# Substitutions in a minibinder against an Ostreococcus PDZ protein

An arginine sat in a loop just ahead of a short, alanine- and valine-bearing strand on the target, a PDZ domain-containing protein from Ostreococcus. A 63-residue minibinder had been designed against this site. All structures and changes in binding described here were computed, and none was measured.

Target sequence: MSAAPRRAPDPPALRARARSTRHRDARCRAAVVRRTGEDEPTQTPGVVRRAFAVDLGGPTPAAVALAFPDATDAVCFELTRPLGVVFEQRLSGATTEIFVDEVVENGAAAKAGVERGDVLRLCTAVFEVSAPVDVTTWLNPPAKRKVKAYYECDAKPFDSVMDALASHGVQIDTPNGKEDVKFVGLVLQRARA

Starting binder: SERYLLVTTIEVDGQTYSQGAWFDEDVTDEEIDEHKAEVRRQVAEEFAGKEPRIRFELAEEED

Backbone model:
Amino acid sequence: MSAAPRRAPDPPALRARARSTRHRDARCRAAVVRRTGEDEPTQTPGVVRRAFAVDLGGPTPAAVALAFPDATDAVCFELTRPLGVVFEQRLSGATTEIFVDEVVENGAAAKAGVERGDVLRLCTAVFEVSAPVDVTTWLNPPAKRKVKAYYECDAKPFDSVMDALASHGVQIDTPNGKEDVKFVGLVLQRARA
Amino acid sequence: SERYLLVTTIEVDGQTYSQGAWFDEDVTDEEIDEHKAEVRRQVAEEFAGKEPRIRFELAEEED
């Protein structure tokens, strides 16, 4: 498995009006990118950039933006294990994609609304990382620790993605100590029409 | 209620970091600009002596 995404430094909380949000439901909060850089509208033919944020247990929400074909929707899930889905790999032009081949009846994915043919674009995974090197929070540690983070699935080897999906059966290190990982996050691309 | 998500992506030393900040629907452009300015300040301090690149993407939550 390739190295986990590195956490960015935490900016101070902006005094935007944050709402109390305990847990995200099994459906994600997807957002469409409207502006980039100097507040210019984003306009790329045939593509919509979408952003996703989820509370992964860190001090700030993790976020990522991905490009989606116009004729597709993003559907996101937070699923308990076992997921109840069989993924397969197929050729898509010059690259490969990983898609839902089978949804197990009455499983977590079926109950949440995962559909055959959905393309896996992003998942969560549990990574082993060294402590952050610069900003010393009293969370300190040079010691290795396990964290949950986003894993981008595009053009990744099938086995690497399957390992990422399988990585959640451990405890992660949080400011409150070690905690079990309850949910696997998925972002799927679903063809419209 | 939270309606806007600002995704900040930082690239430095071949590493990529990203994080999000939610804003309520009545947030002003000035408040978002203040947040971006604070992010730039923190990144400059955290990665002093390096050449971080910062990208901001402002997204609106889908209903």

That arginine, the target's Arg29, formed salt bridges with binder Glu2 and Glu61. The binder's third strand paired with the target's backbone from Ala30 to Gly37, while its first two strands met target Ala51 to Ala53 and the stretch around Pro61. Each variant was built from, and compared with, the best design so far, called the parent.

## Alanine 59 to arginine

Bearing the alanine 59 to arginine substitution, the binder was predicted to bind much less strongly. Ala59, on the third strand, had nestled against target Ala31, Val32 and Val33. The variant found no reliable placement, probably because a long, charged side chain could not fit this close, nonpolar spot.

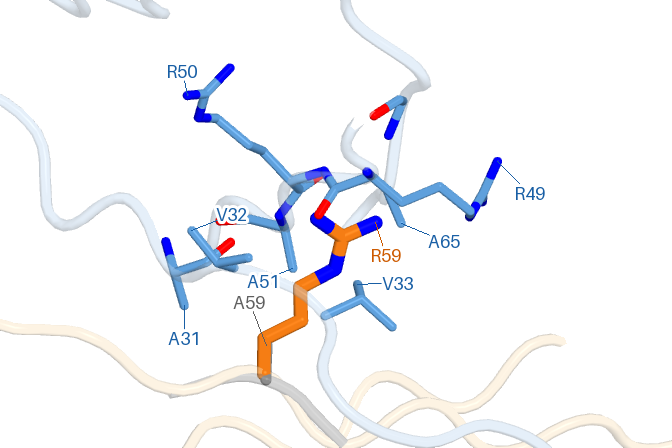
Alanine 59 to arginine on the parent's pose, near target Ala31, Val32 and Val33, with the old side chain gray, the new one orange and the target blue. Each close-up shows one of several predicted models, with close polar atoms joined by dashes; the description keeps to bonds found in a majority of the models.

## Tryptophan 22 to glycine

Changing tryptophan 22 to glycine sent predicted binding sharply downward. The second-strand tryptophan had rested on target Arg29 and Ala53, and without it the complex could not be modelled with confidence. Glycine removes a broad packing surface and also favors strands poorly, so either effect may have contributed.

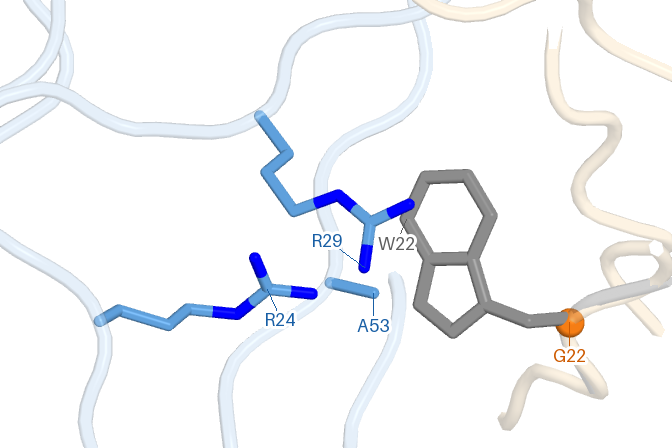
Tryptophan 22 to glycine on the parent's pose, beside target Arg24, Arg29 and Ala53.

## Tyrosine 17 to aspartate, glutamate 60 to asparagine

Next to the parent, the variant with tyrosine 17 to aspartate and glutamate 60 to asparagine was predicted to bind far worse. Second-strand Tyr17 had touched target Ala8. Third-strand Glu60 had paired with the backbone of target Val32 and formed a salt bridge with Arg34. A ring and a charge pair were lost together, and no dependable pose remained to apportion the damage.

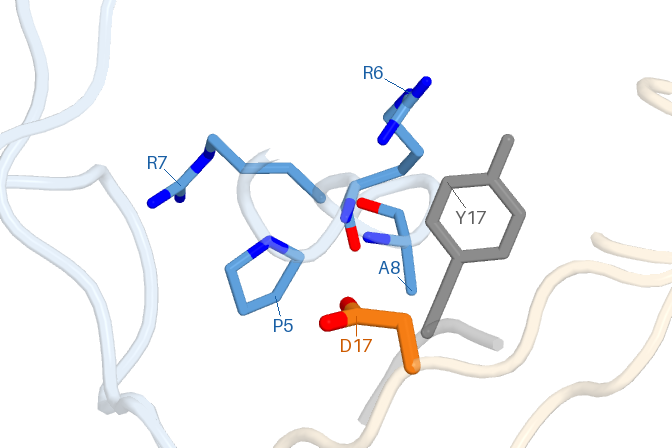
Tyrosine 17 to aspartate on the parent's pose, beside target Pro5 through Ala8.

## Phenylalanine 47 to leucine

The phenylalanine 47 to leucine variant probably bound less strongly, according to the prediction. Phe47, in the binder's helix, had made no consistent target contact. Leucine reached target Pro59, but in a different binding pose. The contacts did not explain the decline, though the ring may have supported the binder's own fold.

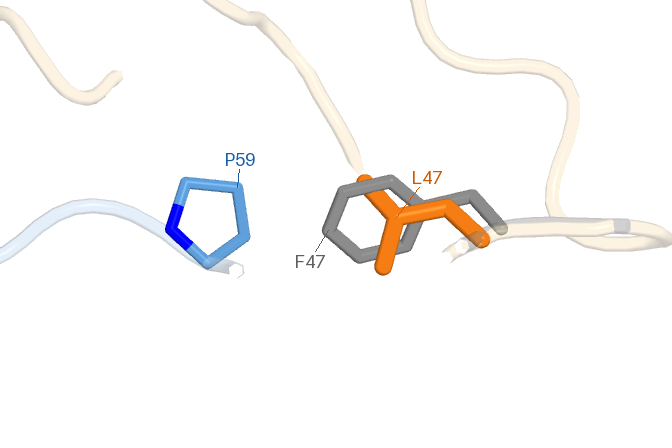
Phenylalanine 47 to leucine near target Pro59, with the parent laid onto the new pose.

## Glutamate 57 to alanine

With glutamate 57 changed to alanine, the binder was expected to hold the target much more weakly. This third-strand glutamate had both leaned on target Val33 and formed a salt bridge with Arg49. Alanine lacks the reach and the charge, which plausibly explained why no convincing complex emerged.

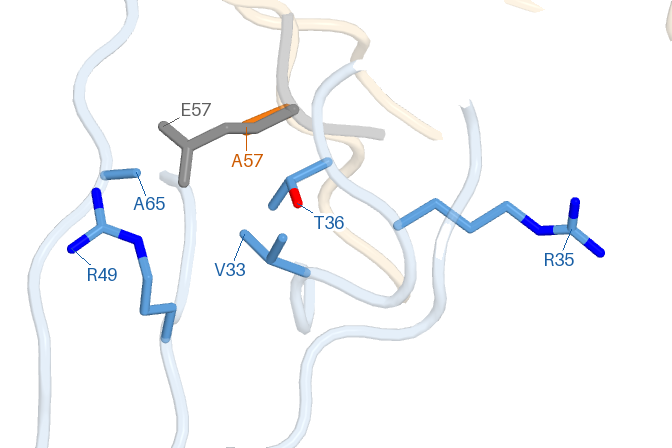
Glutamate 57 to alanine on the parent's pose, near target Val33, Arg35 and Arg49.

## Glutamate 60 to tyrosine, glutamate 61 to arginine

For glutamate 60 to tyrosine with glutamate 61 to arginine, computed binding fell steeply. The two acids had paired with target Arg34 and Arg29, respectively, and the variant had no trustworthy pose. Removing both while adding a positive charge probably suited this arginine-rich surface badly, although the substitutions were not separated.

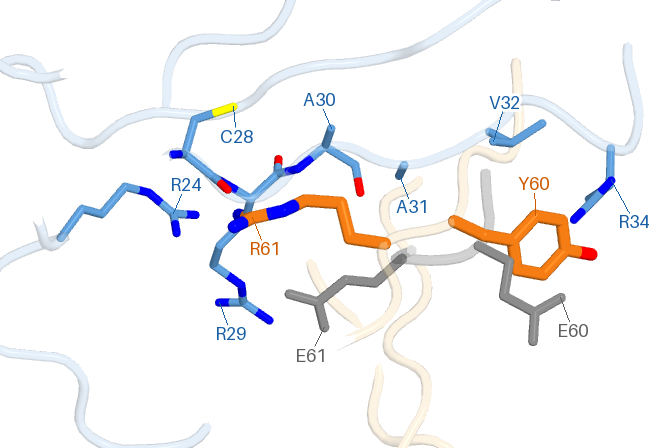
Glutamate 60 to tyrosine and glutamate 61 to arginine on the parent's pose, near target Arg29, Val32 and Arg34.

## Phenylalanine 56 to leucine

Compared with the parent, the phenylalanine 56 to leucine variant was modelled as a far poorer binder. Third-strand Phe56 had engaged the target only through a backbone hydrogen bond with Gly37, which leucine could also make in principle. Contacts therefore did not account for the loss of a reliable pose. The ring may have braced the strand within the binder.

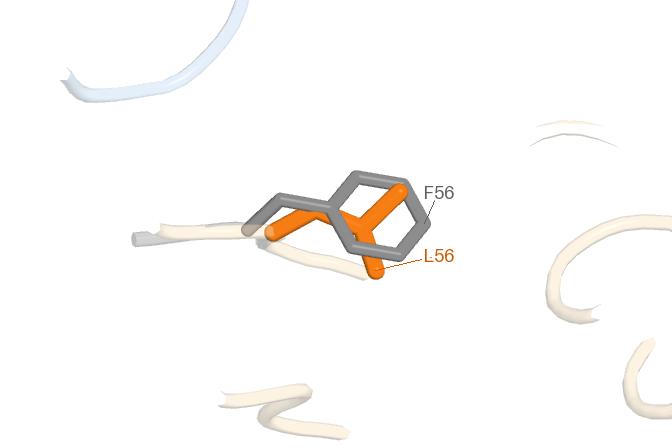
Phenylalanine 56 to leucine on the parent's pose, with no target residue close enough to draw.

## Glutamate 61 to phenylalanine

The glutamate 61 to phenylalanine variant was predicted to bind more strongly. In the loop after the third strand, a salt bridge with target Arg29 gave way to a ring lying against Arg29, Ala30 and Ala31. Arginine offers a flat head and a hydrocarbon stem, and covering it along with two alanines seemed worth more than the charge pair.

The pose shifted. Binder Leu5 gained target Ala63, Trp22 moved from target Arg29 to Pro61, and Glu62 gained a salt bridge with target Arg34. Binder Glu2 lost its salt bridge with Arg29, and Gln19 its hydrogen bond to target Thr60. This variant became the parent.

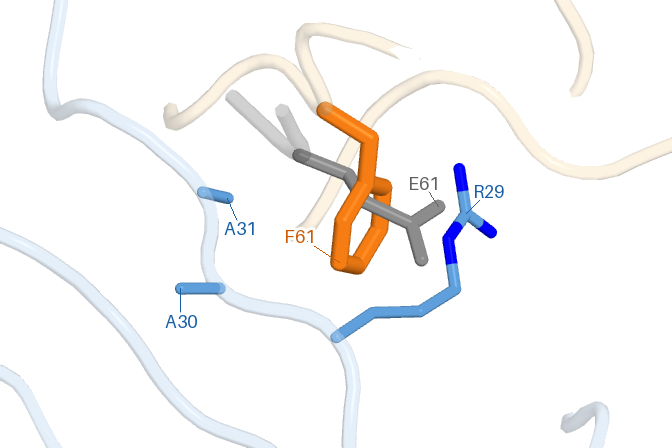
Glutamate 61 to phenylalanine beside target Arg29, Ala30 and Ala31.

## Glutamine 42 to lysine, valine 43 to tyrosine

Bearing glutamine 42 to lysine and valine 43 to tyrosine, the binder was predicted to bind more strongly. Both positions lay in the helix. Lysine kept glutamine's contact with target Leu14, while tyrosine reached target Pro9 and Pro11, where valine had made no lasting contact. Aromatic rings pack well on prolines, a plausible source of the gain, though neither substitution was tested alone.

As the pose adjusted, binder Thr16 and Tyr17 met target Arg6 and Arg7, Ser18 formed a backbone hydrogen bond with Arg7, and binder Arg55 no longer sat near target Arg49. Both substitutions were carried forward.

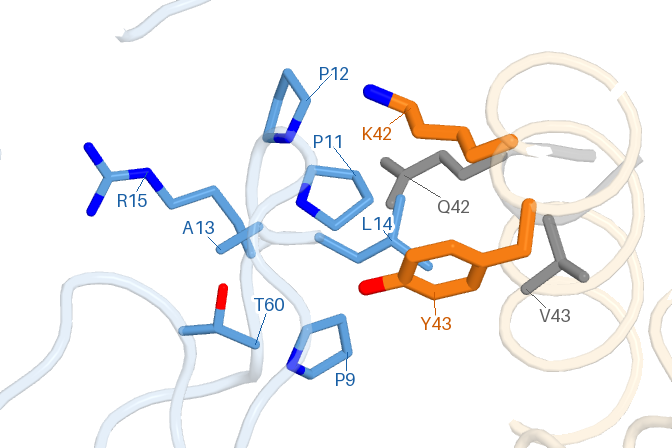
Glutamine 42 to lysine and valine 43 to tyrosine near target Pro9, Pro11 and Leu14.

## Tyrosine 43 to leucine, phenylalanine 47 to tyrosine

Tyrosine 43 to leucine with phenylalanine 47 to tyrosine moved predicted binding downward. Leu43 lost the two target prolines, and position 47 stayed clear of the target. In the shifted pose, binder Thr16 and Tyr17 let go of target Arg6, Arg7 and Pro9, and Arg55 again approached target Arg49. This fitted a role for the ring at 43, although Tyr47 may also have contributed.

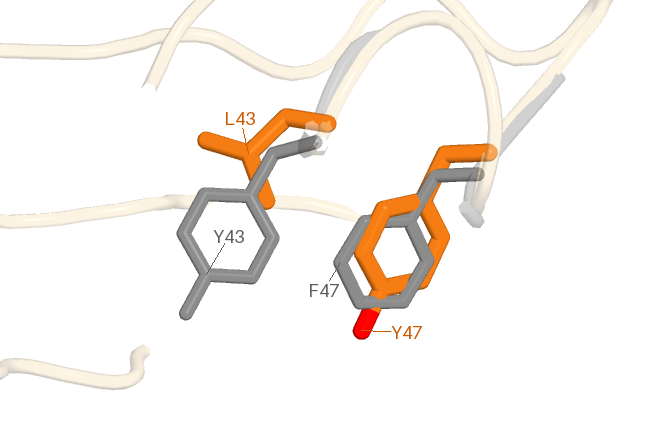
Tyrosine 43 to leucine and phenylalanine 47 to tyrosine, with the parent laid onto the new pose and no target residue close enough to draw.

## Leucine 58 to glutamine

Set against the parent, the leucine 58 to glutamine variant bound far worse in the prediction. Leu58 had hydrogen-bonded to the backbone of target Arg34 and Arg35 and packed against Arg35. Glutamine held no stable contact, and the binder sat differently. A nonpolar side chain may have been needed to seat the middle of the paired strand.

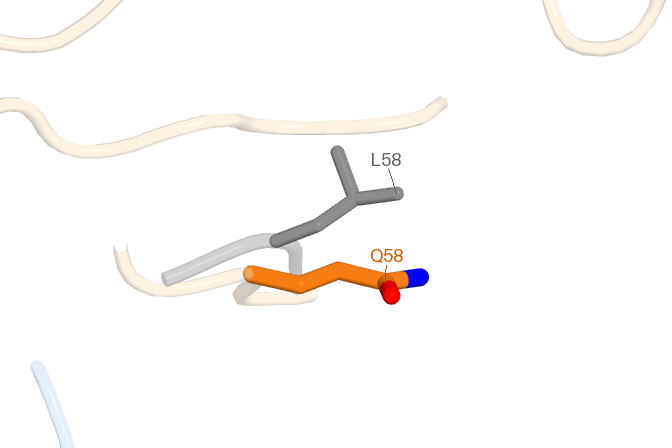
Leucine 58 to glutamine, with the parent laid onto the new pose and no target residue close enough to draw.

## Alanine 21 to leucine, alanine 59 to leucine

The variant with alanine 21 to leucine and alanine 59 to leucine was expected to bind much less strongly. Second-strand Ala21 had only grazed target Ala16, whereas Ala59 had fitted against target Ala31 and Val33. No credible pose was found. Together with the earlier arginine, this suggested little room at 59 even for nonpolar bulk, though Leu21 could have shared the blame.

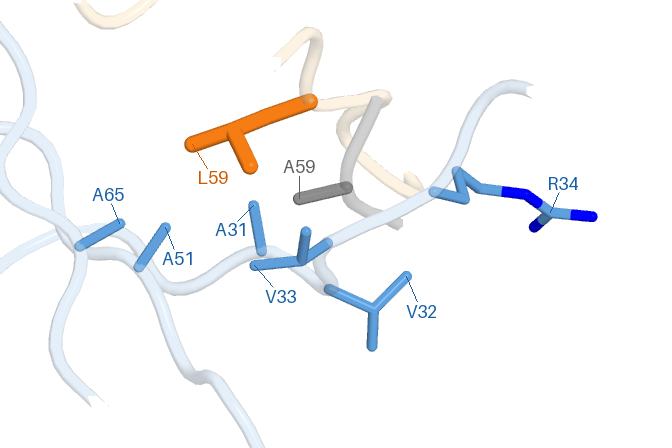
Alanine 59 to leucine near target Ala31, Val33, Ala51 and Ala65.

## Tyrosine 43 to isoleucine, glutamate 60 to arginine

Carrying tyrosine 43 to isoleucine and glutamate 60 to arginine, the binder had far lower predicted affinity. Ile43 met target Leu14 instead of the prolines. Arg60 lost the backbone bond to target Val32 and the salt bridge with Arg34, a residue it would be expected to repel. The pose shifted, binder Leu5 left target Ala51 and Phe52, and Glu2 lost its backbone bond to target Arg29. Either substitution could have been costly.

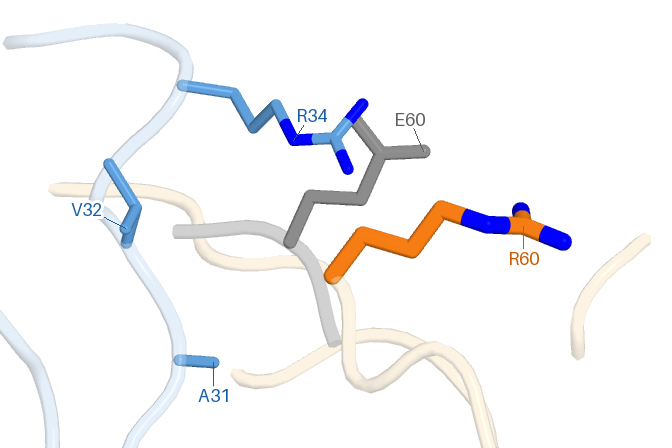
Glutamate 60 to arginine beside target Ala31, Val32 and Arg34.

## Arginine 55 to asparagine, phenylalanine 56 to arginine

With arginine 55 to asparagine and phenylalanine 56 to arginine, modelled binding dropped sharply. Removing binder Arg55 from the vicinity of target Arg6 might have eased repulsion, but Phe56, whose backbone had bonded to target Gly37, was replaced too. The pose became uncertain, as with leucine at 56, again hinting at a structural role for the ring.

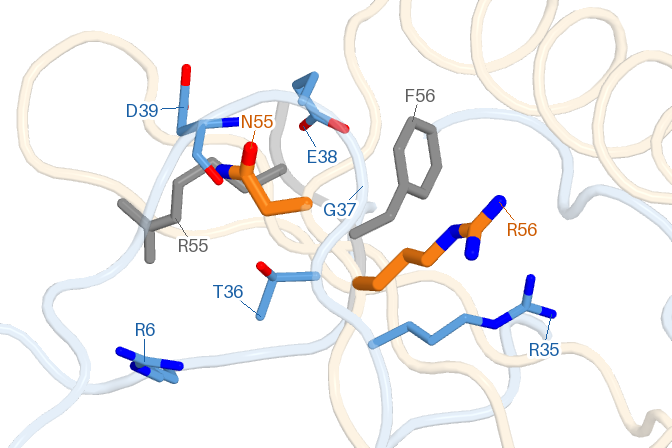
Arginine 55 to asparagine and phenylalanine 56 to arginine on the parent's pose, near target Arg6, Gly37 and Glu38.

## Glutamate 2 to isoleucine, leucine 5 to isoleucine

Beside the parent, the variant with glutamate 2 to isoleucine and leucine 5 to isoleucine was computed to bind far worse. Glu2 had touched target Arg19 and hydrogen-bonded to Ser20 and Arg29, whereas isoleucine only brushed Arg29. First-strand Leu5 had covered target Ala51, Phe52, Ala53 and Ala63, a patch that Ile5 merely skimmed as the pose shifted. Lost polar bonds, a differently branched side chain, or both may have loosened the fit.

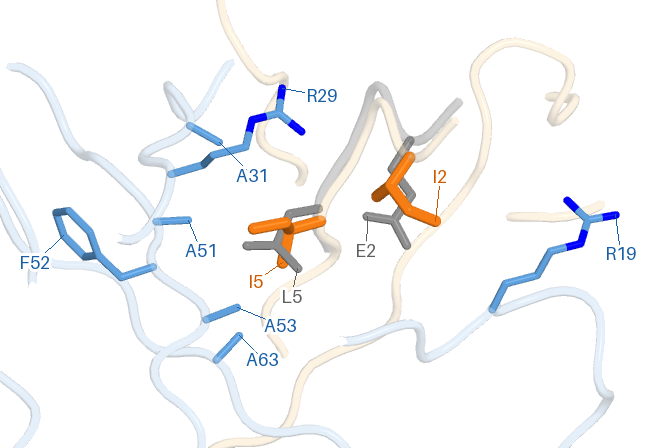
Glutamate 2 to isoleucine and leucine 5 to isoleucine near target Arg19, Arg29, Ala51 through Ala53, and Ala63.

## Leucine 5 to methionine, aspartate 29 to asparagine

The variant with leucine 5 to methionine and aspartate 29 to asparagine probably bound much less strongly, by the prediction. Methionine put a more flexible chain on the same nonpolar patch, and asparagine removed the charge that had linked the helix to target Arg35. No secure pose remained, and the two effects could not be told apart.

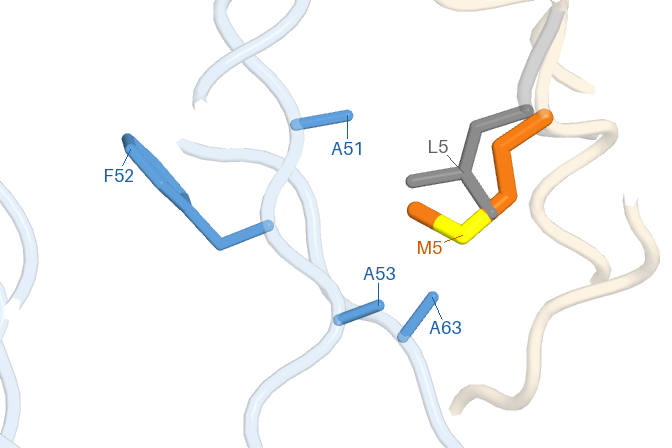
Leucine 5 to methionine on the parent's pose, beside target Ala51, Phe52, Ala53 and Ala63.

## Glutamate 46 to aspartate, glutamate 60 to methionine

Bearing glutamate 46 to aspartate and glutamate 60 to methionine, the binder was predicted to bind much less strongly. The shorter acid in the helix lost target Pro11, and Met60 scarcely reached target Val32 and Arg34. Binder Glu2 and Leu5 lost the same contacts as in the Arg60 variant. Every replacement of Glu60 had accompanied a large predicted loss, suggesting that its salt bridge mattered, but none was made alone.

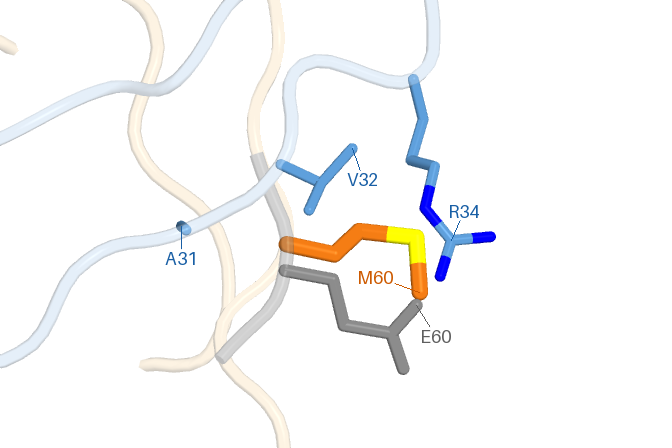
Glutamate 60 to methionine beside target Ala31, Val32 and Arg34.

## Lysine 42 to arginine

Changing lysine 42 to arginine left predicted binding about level. Arginine gave up target Leu14 and only lightly touched Pro12 and Thr137, suggesting that the Leu14 contact at this helix position contributed little. The parent was retained.

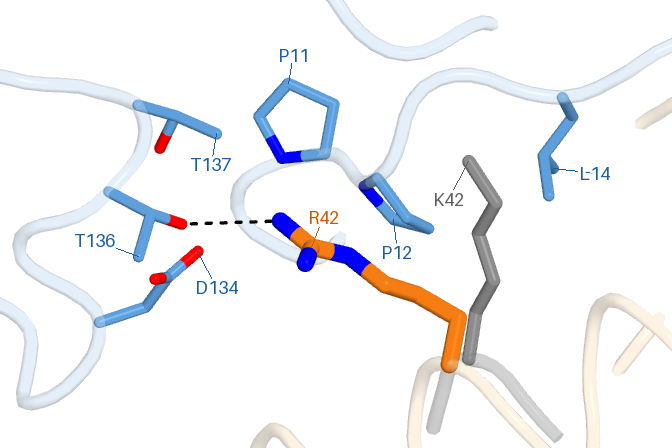
Lysine 42 to arginine near target Pro12, Leu14 and Thr137.

## The best design and what the target favored

The best design carried glutamate 61 to phenylalanine, glutamine 42 to lysine and valine 43 to tyrosine. It was predicted to bind far better than the starting binder, with a confidently modelled interface.

Final binder: SERYLLVTTIEVDGQTYSQGAWFDEDVTDEEIDEHKAEVRRKYAEEFAGKEPRIRFELAEFED

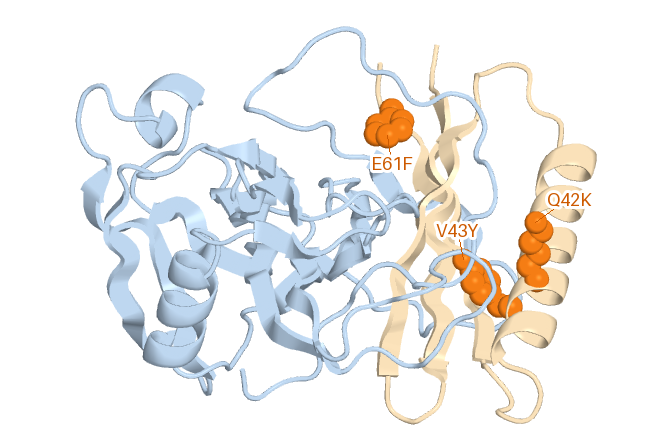
The final complex, with the target pale blue, the binder pale orange and the side chains that differ from the start as orange spheres.

The predictions favored an intact binder strand from 56 to 60, paired with the target's backbone. It did best with phenylalanine at 56, an acid at 57 for target Arg49, leucine at 58 against Arg35 and a small alanine at 59. Paired substitutions also supported keeping an acid at 60 for Arg34 and leucine at 5 on the target's Ala51 to Ala53 patch.

Around that strand, the predictions favored aromatic rings: binder Trp22 near target Ala53 and Pro61, Phe61 over Arg29 to Ala31, and probably Tyr43 on Pro9 and Pro11. Position 42 accepted either lysine or arginine. The changes to avoid were bulk at 59, a polar residue at 58, loss of the acid at 57 or probably 60, and loss of the ring at 22. Phe47 and Phe56 were also best left in place, even though neither side chain packed on the target.